The target is a global DNA-binding transcriptional dual regulator from Legionella feeleii, possibly just one domain of it.

Target sequence: MSPVTETKSQSLMENNSFAQAIESEIRRFEKHDGISLYGLIMETVERALLQTIMNKCLYNQSRAARMLGLSRTNLRLKLRHYFGDKYFKGQVQL

The site is a largely hydrophobic helical surface running from target Phe18 and Ile22 past Tyr38 and Leu49 to Met67, with Lys56 and Arg63 at one end. A three-helix minibinder of 81 residues covers it with its first two helices.

Starting design: MTLKDLVGLAKLLAKMAKRTPSKKRKRELKDVFEFVMAAFSILKELEEEDEDEDSEAEIEEAEEEFMEYYEEFIEIVEAAS

Computed backbone of the complex, before any changes:
Amino acid sequence: MSPVTETKSQSLMENNSFAQAIESEIRRFEKHDGISLYGLIMETVERALLQTIMNKCLYNQSRAARMLGLSRTNLRLKLRHYFGDKYFKGQVQL
Amino acid sequence: MTLKDLVGLAKLLAKMAKRTPSKKRKRELKDVFEFVMAAFSILKELEEEDEDEDSEAEIEEAEEEFMEYYEEFIEIVEAAS
């Protein structure tokens, strides 16, 4: 029995429905005054940016970190935060 | 995500600035727009690496559109100060 939540998130990013996803978040924001607009949009944009950059850099984390102006350590923290183990599956763990 | 996706988001942010009377929310929108501008810059650099003639024209068009929405947005936000 497999969780499919990560697949849904990735499909949303890949569907070229980026503006629709943002607009949906904003409609939720307008209904719930306690939600930070900054956090809602910033996370959505950052997630999409990281996915796009990783694909373009052919998953080269050092190159992606340089393009983002981040240390490799900070990039890896963000990749783990947004995508779990997606970009770490090729690494050997004993 | 493409440069055109970010142009669509810039348009949405300008629309939201017109809609909200709140100075606080306009300031939040400005912080968001500046983050989106940084993202646009990074993605533009990436797309320039895949150079061909059609790509360059599309990049220039997207950037022009993006900056038009940013200028519209700033005019709205600064008028509220």

Every structure and binding outcome here is computed, and none has been measured. Each step makes swaps in the parent, the best design so far.

## Step 1

What does L6E/L9Y/I42F do to the starting design?

Prediction: It ranks far worse, with no reliable complex. Binder Leu9 rests against target Ile22 in the parent, and Ile42 against target Leu49 and Leu68. Aromatic rings may crowd these spots, though the new charge at position 6 could also matter.

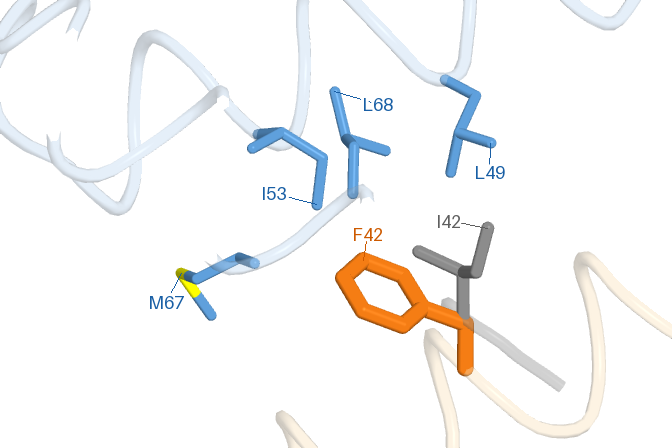
I42F near target Leu49, Ile53, Met67 and Leu68, with the old side chain gray, the new one orange and the target's residues blue. Only one of the repeated predictions is pictured each time, with dashes for its possible hydrogen bonds; the text goes by what most predictions agree on, which may be fewer bonds.

## Step 2

How does M1L/G8A/D31R fare?

Prediction: The set is neutral and is dropped. Binder Leu1 keeps methionine's contacts with target Phe18, Ala48 and Leu49, and the backbone hydrogen bond to Thr52. Binder Arg31 leans on target Tyr38 as aspartate did, despite the reversed charge, while Ala8 only grazes target Ala19.

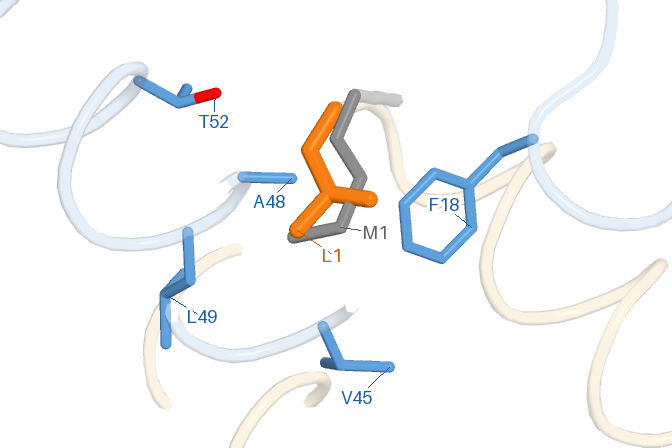
M1L beside target Phe18, Val45, Ala48, Leu49 and Thr52.

## Step 3

What follows from F35Y/E48L/A62Y?

Prediction: The rank hardly moves, so the parent stays. Binder Tyr35 covers target Met42, Val45 and Glu46 as phenylalanine did. It also reaches target Leu49, but binder Ile42 loses that contact, perhaps an even trade. Positions 48 and 62 remain off the interface.

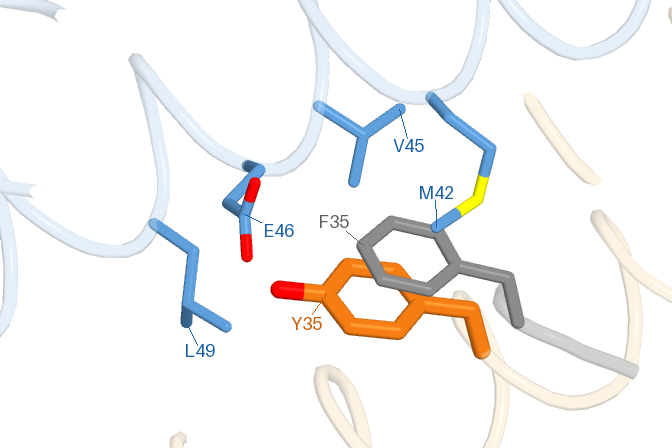
F35Y with target Met42, Val45, Glu46 and Leu49.

## Step 4

Where does F35V/E49D rank?

Prediction: Far worse than the parent, and no dependable arrangement emerges. Valine probably cannot cover the target surface around Met42 and Val45 as binder Phe35 does. Aspartate may be too short for Glu49's salt bridge with target Arg63. Either loss could be responsible.

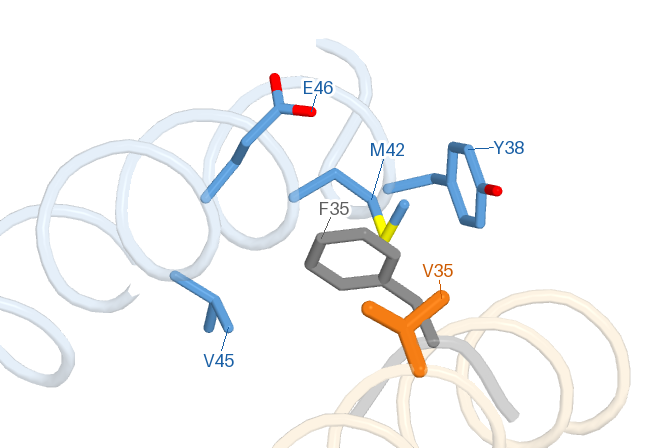
F35V near target Tyr38, Met42, Val45 and Glu46.

## Step 5

Does K11E, a charge reversal on helix 1, matter?

Prediction: It is neutral and is not kept. Neither lysine nor glutamate makes lasting contact with the target here, which probably explains the indifference.

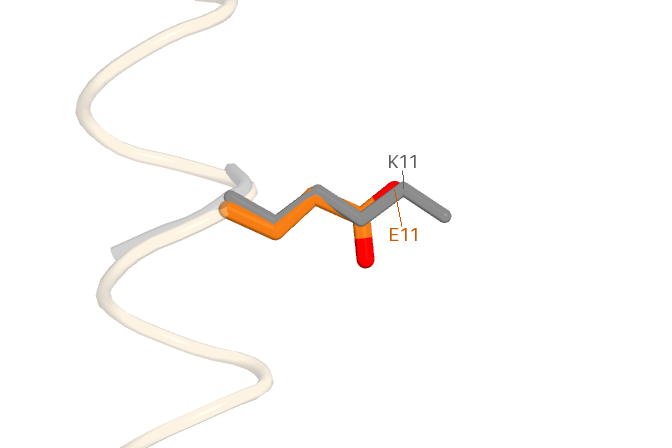
K11E, with no target residue close enough to draw.

## Step 6

What happens with M1G/R25S/I42L/L46M?

Prediction: The combination is strongly deleterious, leaving the binder's placement uncertain. Glycine removes the side chain that meets target Phe18, and serine shortens the one against target Phe29. The other swaps reshape hydrophobic contacts around target Leu49, Ile53 and Met67. Their effects cannot be separated.

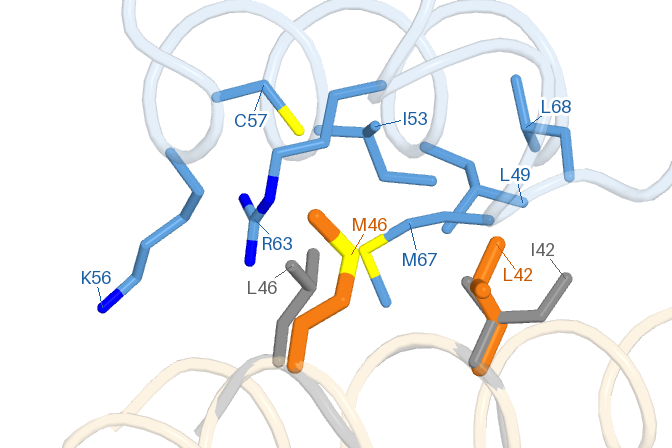
L46M and I42L, laid onto the parent's pose, near target Leu49, Ile53, Lys56, Met67 and Leu68.

## Step 7

And M1G/D50N?

Prediction: This pair ranks far worse and yields no trustworthy complex. Binder Asn50 lacks the charge for Asp50's salt bridge with target Lys56, and Gly1 has no side chain to set against target Phe18, Ala48 and Leu49. Both M1G variants fare badly, which suggests that this hydrophobic contact matters without proving it.

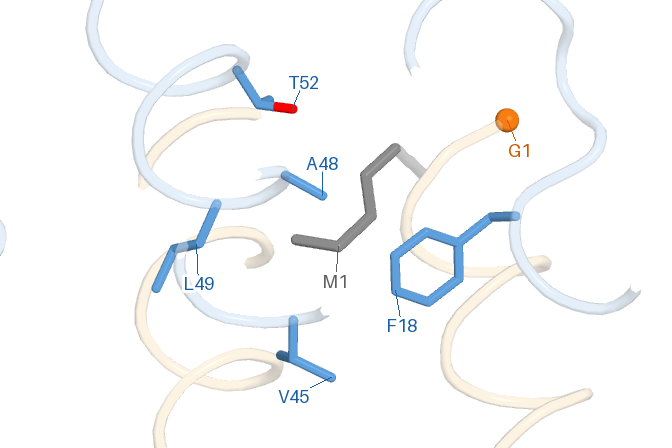
M1G, laid onto the parent's pose, beside target Phe18, Val45, Ala48, Leu49 and Thr52.

## Step 8

What comes of exchanging charges with R19E/E45R?

Prediction: The pair is beneficial and gives a new parent. Binder position 19 has no lasting target contact in either form, and Arg45 brushes target Met67 as glutamate did. The contacts do not explain the gain.

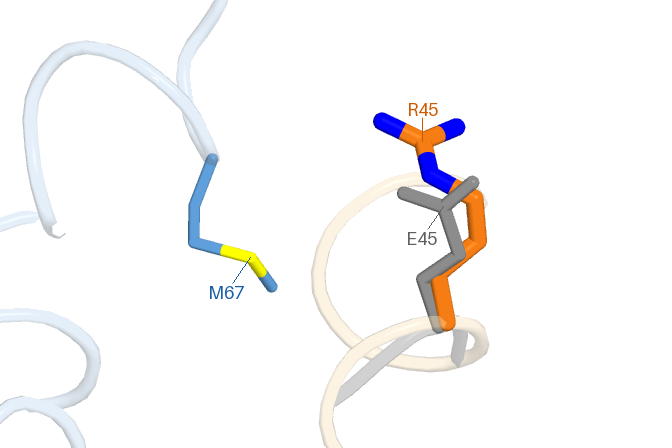
E45R beside target Met67.

## Step 9

How does V32S/D50L/E56L/A80S compare with this parent?

Prediction: It ranks much worse, with no settled binding mode. Serine puts a hydroxyl where binder Val32 meets target Tyr38 and Ile41, and burying a polar group can be costly. That is only one candidate: binder Asp50, now just skimming target Lys56, changes too, as do two helix 3 positions off the interface.

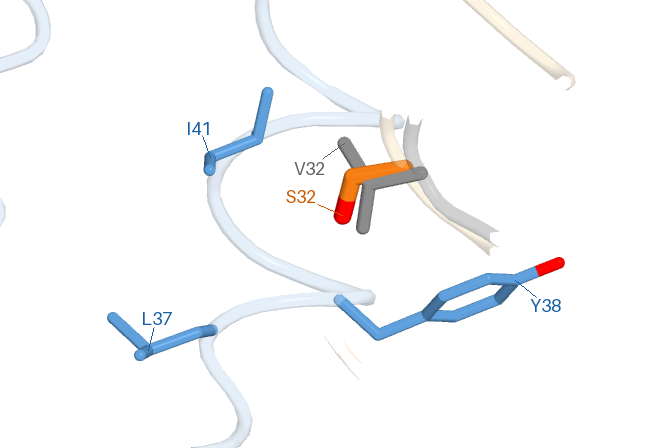
V32S, laid onto the parent's pose, near target Leu37, Tyr38 and Ile41.

## Step 10

What is the effect of D5E/F35M/L46F?

Prediction: It is deleterious, so the parent stays. Binder Glu5 adds a backbone hydrogen bond with target Asn16, and Met35 keeps phenylalanine's partners. Binder Phe46 adds target Cys57 to Ile53, Lys56 and Met67, while Ile42 trades target Leu49 for Ile53. Added contacts need not mean better fit: the ring at 46 may crowd the interface, or methionine may fill position 35 less well.

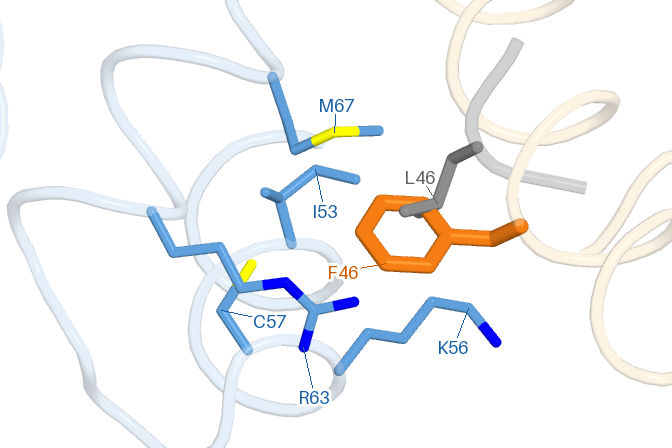
L46F among target Ile53, Lys56, Cys57, Arg63 and Met67.

## Step 11

Where does M1I/M16A/I42L/L46M land?

Prediction: Far below the parent, without a credible complex. Alanine shortens binder Met16, which lies against target Ile26 and Leu37, and isoleucine introduces early branching near target Phe18. I42L/L46M recurs from step 6, making it suspect, but it is never tested alone.

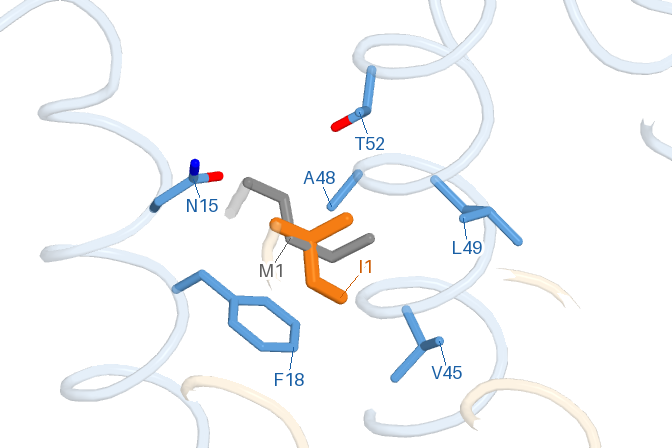
M1I near target Phe18, Val45, Ala48, Leu49 and Thr52.

## Step 12

What does K15R change by itself?

Prediction: It is neutral, and the parent is retained. Binder Arg15 preserves lysine's salt bridge with target Glu23 but sits near the like charge of target Arg27. That repulsion may offset a new contact between binder Glu28 and target Tyr38.

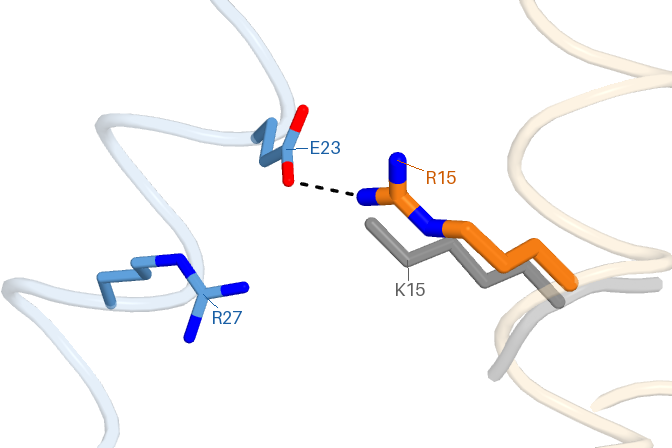
K15R with target Glu23 and Arg27.

## Step 13

What happens when G8A/K11E/K15R/D50L are combined?

Prediction: The design ranks better and becomes the parent. Helix 1 now engages a stretch near the target's N-terminus. Binder Ala8 nestles against target Met13 and Asn16. Binder Glu11 hydrogen-bonds to target Ser11 and the backbone of Leu12 and Met13, as suits a carboxylate near a helix's start. Binder Arg15 lies against target Met13 and pairs with Glu14 instead of Glu23. At the far end, binder Leu50 rests along target Lys56.

K11E and K15R are each neutral alone, and G8A appears in a neutral set, so the swaps may cooperate. None can take sole credit.

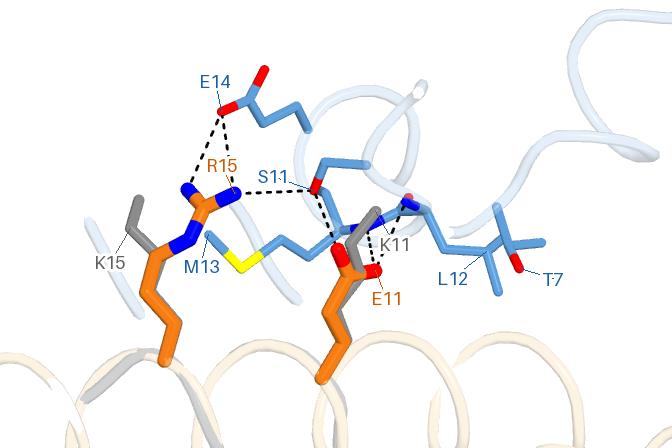
K15R and K11E, with the old binder laid onto the new pose, beside target Ser11, Leu12, Met13 and Glu14.

## Step 14

How does A8Q fare on helix 1?

Prediction: This swap is deleterious and is discarded. Glutamine gives up alanine's contacts with target Met13 and Asn16, and merely grazes Ala19. Binder Asp5 also loses its hydrogen bond to target Asn16, and binder Glu11 its hold on Ser11. The longer side chain probably keeps this target segment from settling close.

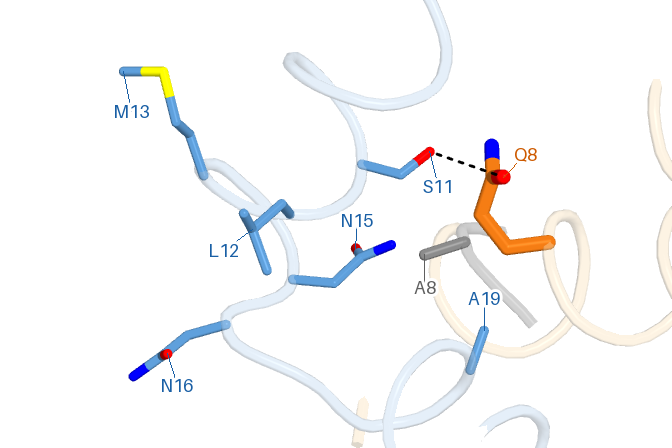
A8Q near target Ser11, Leu12, Met13, Asn16 and Ala19.

## Step 15

And V32A on helix 2?

Prediction: It ranks better and is carried forward. Binder Ala32 still meets target Tyr38 and Ile41, and binder Glu28 now reaches target Leu37. A smaller side chain may let the helices sit closer, and alanine also favors helical structure. Unlike the serine of step 9, it brings no hydroxyl to the patch.

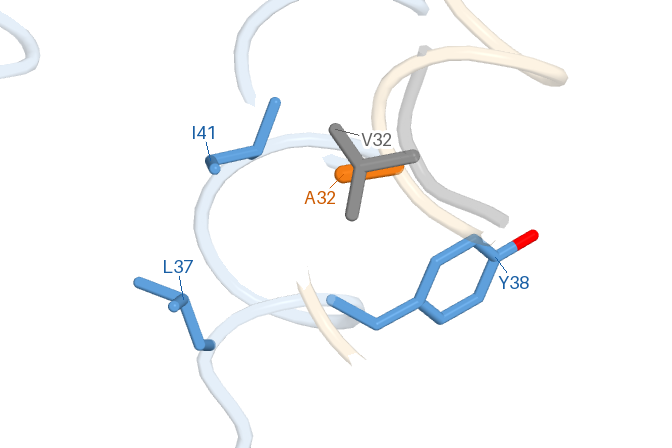
V32A beside target Leu37, Tyr38 and Ile41.

## Step 16

What does M16L/I76T do?

Prediction: The rank is about the same, so neither swap is kept. Binder Leu16 only skims target Ile26 and Arg27, where methionine lay against Ile26 and Leu37. A new salt bridge between binder Glu19 and target Arg27 may compensate. Position 76 stays away from the target.

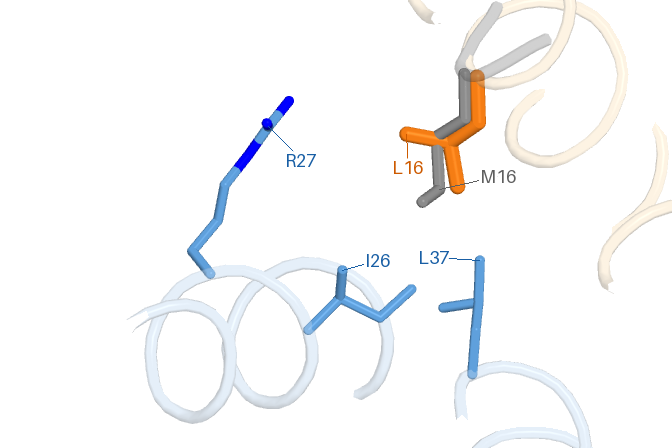
M16L near target Ile26, Arg27 and Leu37.

## Step 17

What is the result of L46A/E56L/E65M?

Prediction: The set is beneficial and becomes the parent. Binder Ala46 keeps target Met67 but releases Ile53 and Lys56, and binder Arg45 loses a hydrogen bond to Met67's backbone. On helix 3, Met65 settles against target Leu12, which glutamate hardly reached, while Leu56 stays off the interface. The gain could come from that hydrophobic contact or from less crowding at position 46.

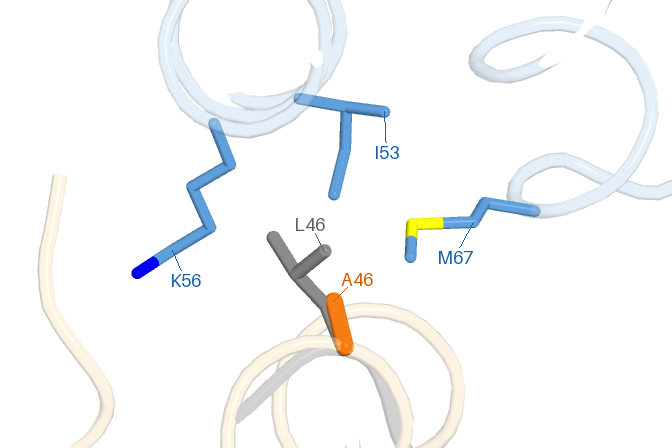
L46A with target Ile53, Lys56 and Met67.

## Step 18

How does A39G/E47W turn out?

Prediction: It ranks far worse, and the complex is no longer reliably placed. Tryptophan cannot make binder Glu47's salt bridge with target Lys56. Glycine removes Ala39's light contact with target Val45 and Leu49 and may loosen helix 2. Either could account for the drop.

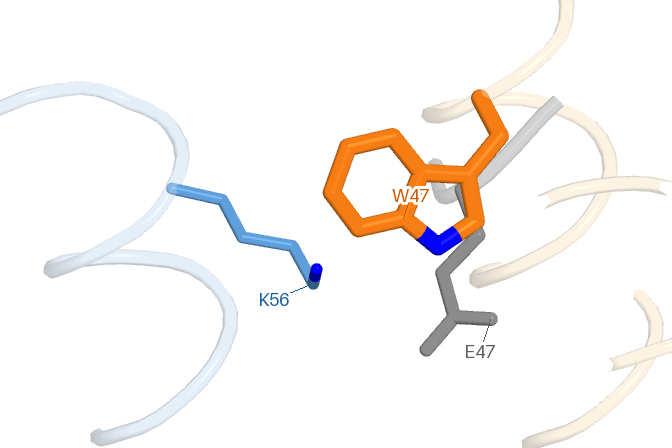
E47W, laid onto the parent's pose, beside target Lys56.

## The best design

The design from step 17 is best overall, ranking far better than the start, with a confidently predicted interface. It carries G8A/K11E/K15R/R19E/V32A/E45R/L46A/D50L/E56L/E65M.

Final design: MTLKDLVALAELLARMAKETPSKKRKRELKDAFEFVMAAFSILKRAEEELEDEDSLAEIEEAEEMFMEYYEEFIEIVEAAS

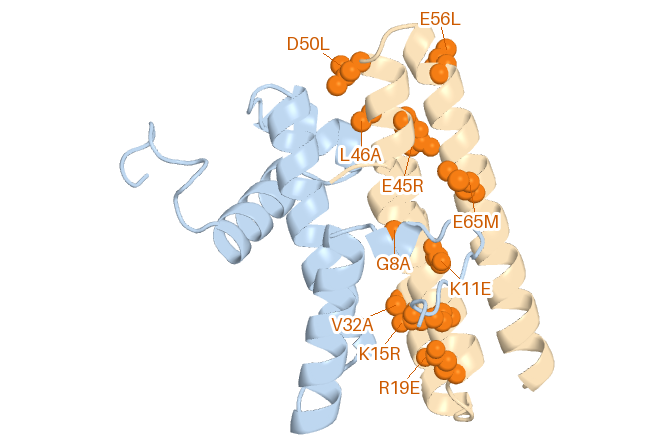
The whole final complex, with the target pale blue, the binder pale orange and side chains that differ from the start as orange spheres.

## What this target wants

The predictions favor a hydrophobic strip along the binder. Met1, or leucine there, meets target Phe18, Ala48 and Leu49. Binder Leu9 and Met16 cover target Ile22, Ile26 and Leu37. An aromatic ring at 35 spans target Met42 to Glu46, and binder Ile42 fits against target Leu49, Ile53 and Leu68.

Elsewhere they favor small side chains. Alanine beats glutamine at binder position 8 and valine at 32, both shown by single swaps. Ala46 arrives in a set, so its value is less certain.

At the edges, the favored design sets binder Glu11 and Met65 against the target's Leu12 region, and Arg15 against target Met13 and Glu23. Binder Glu47 and Glu51 pair with target Lys56, and Glu49 with target Arg63, while position 50 can be leucine.

The predictions argue against glycine at binder positions 1 or 39, serine at 32, valine at 35, bulky rings at 9, 42 or 46, and removing or shortening the glutamates at 47 and 49. These warnings all come from combined swaps, so each remains provisional.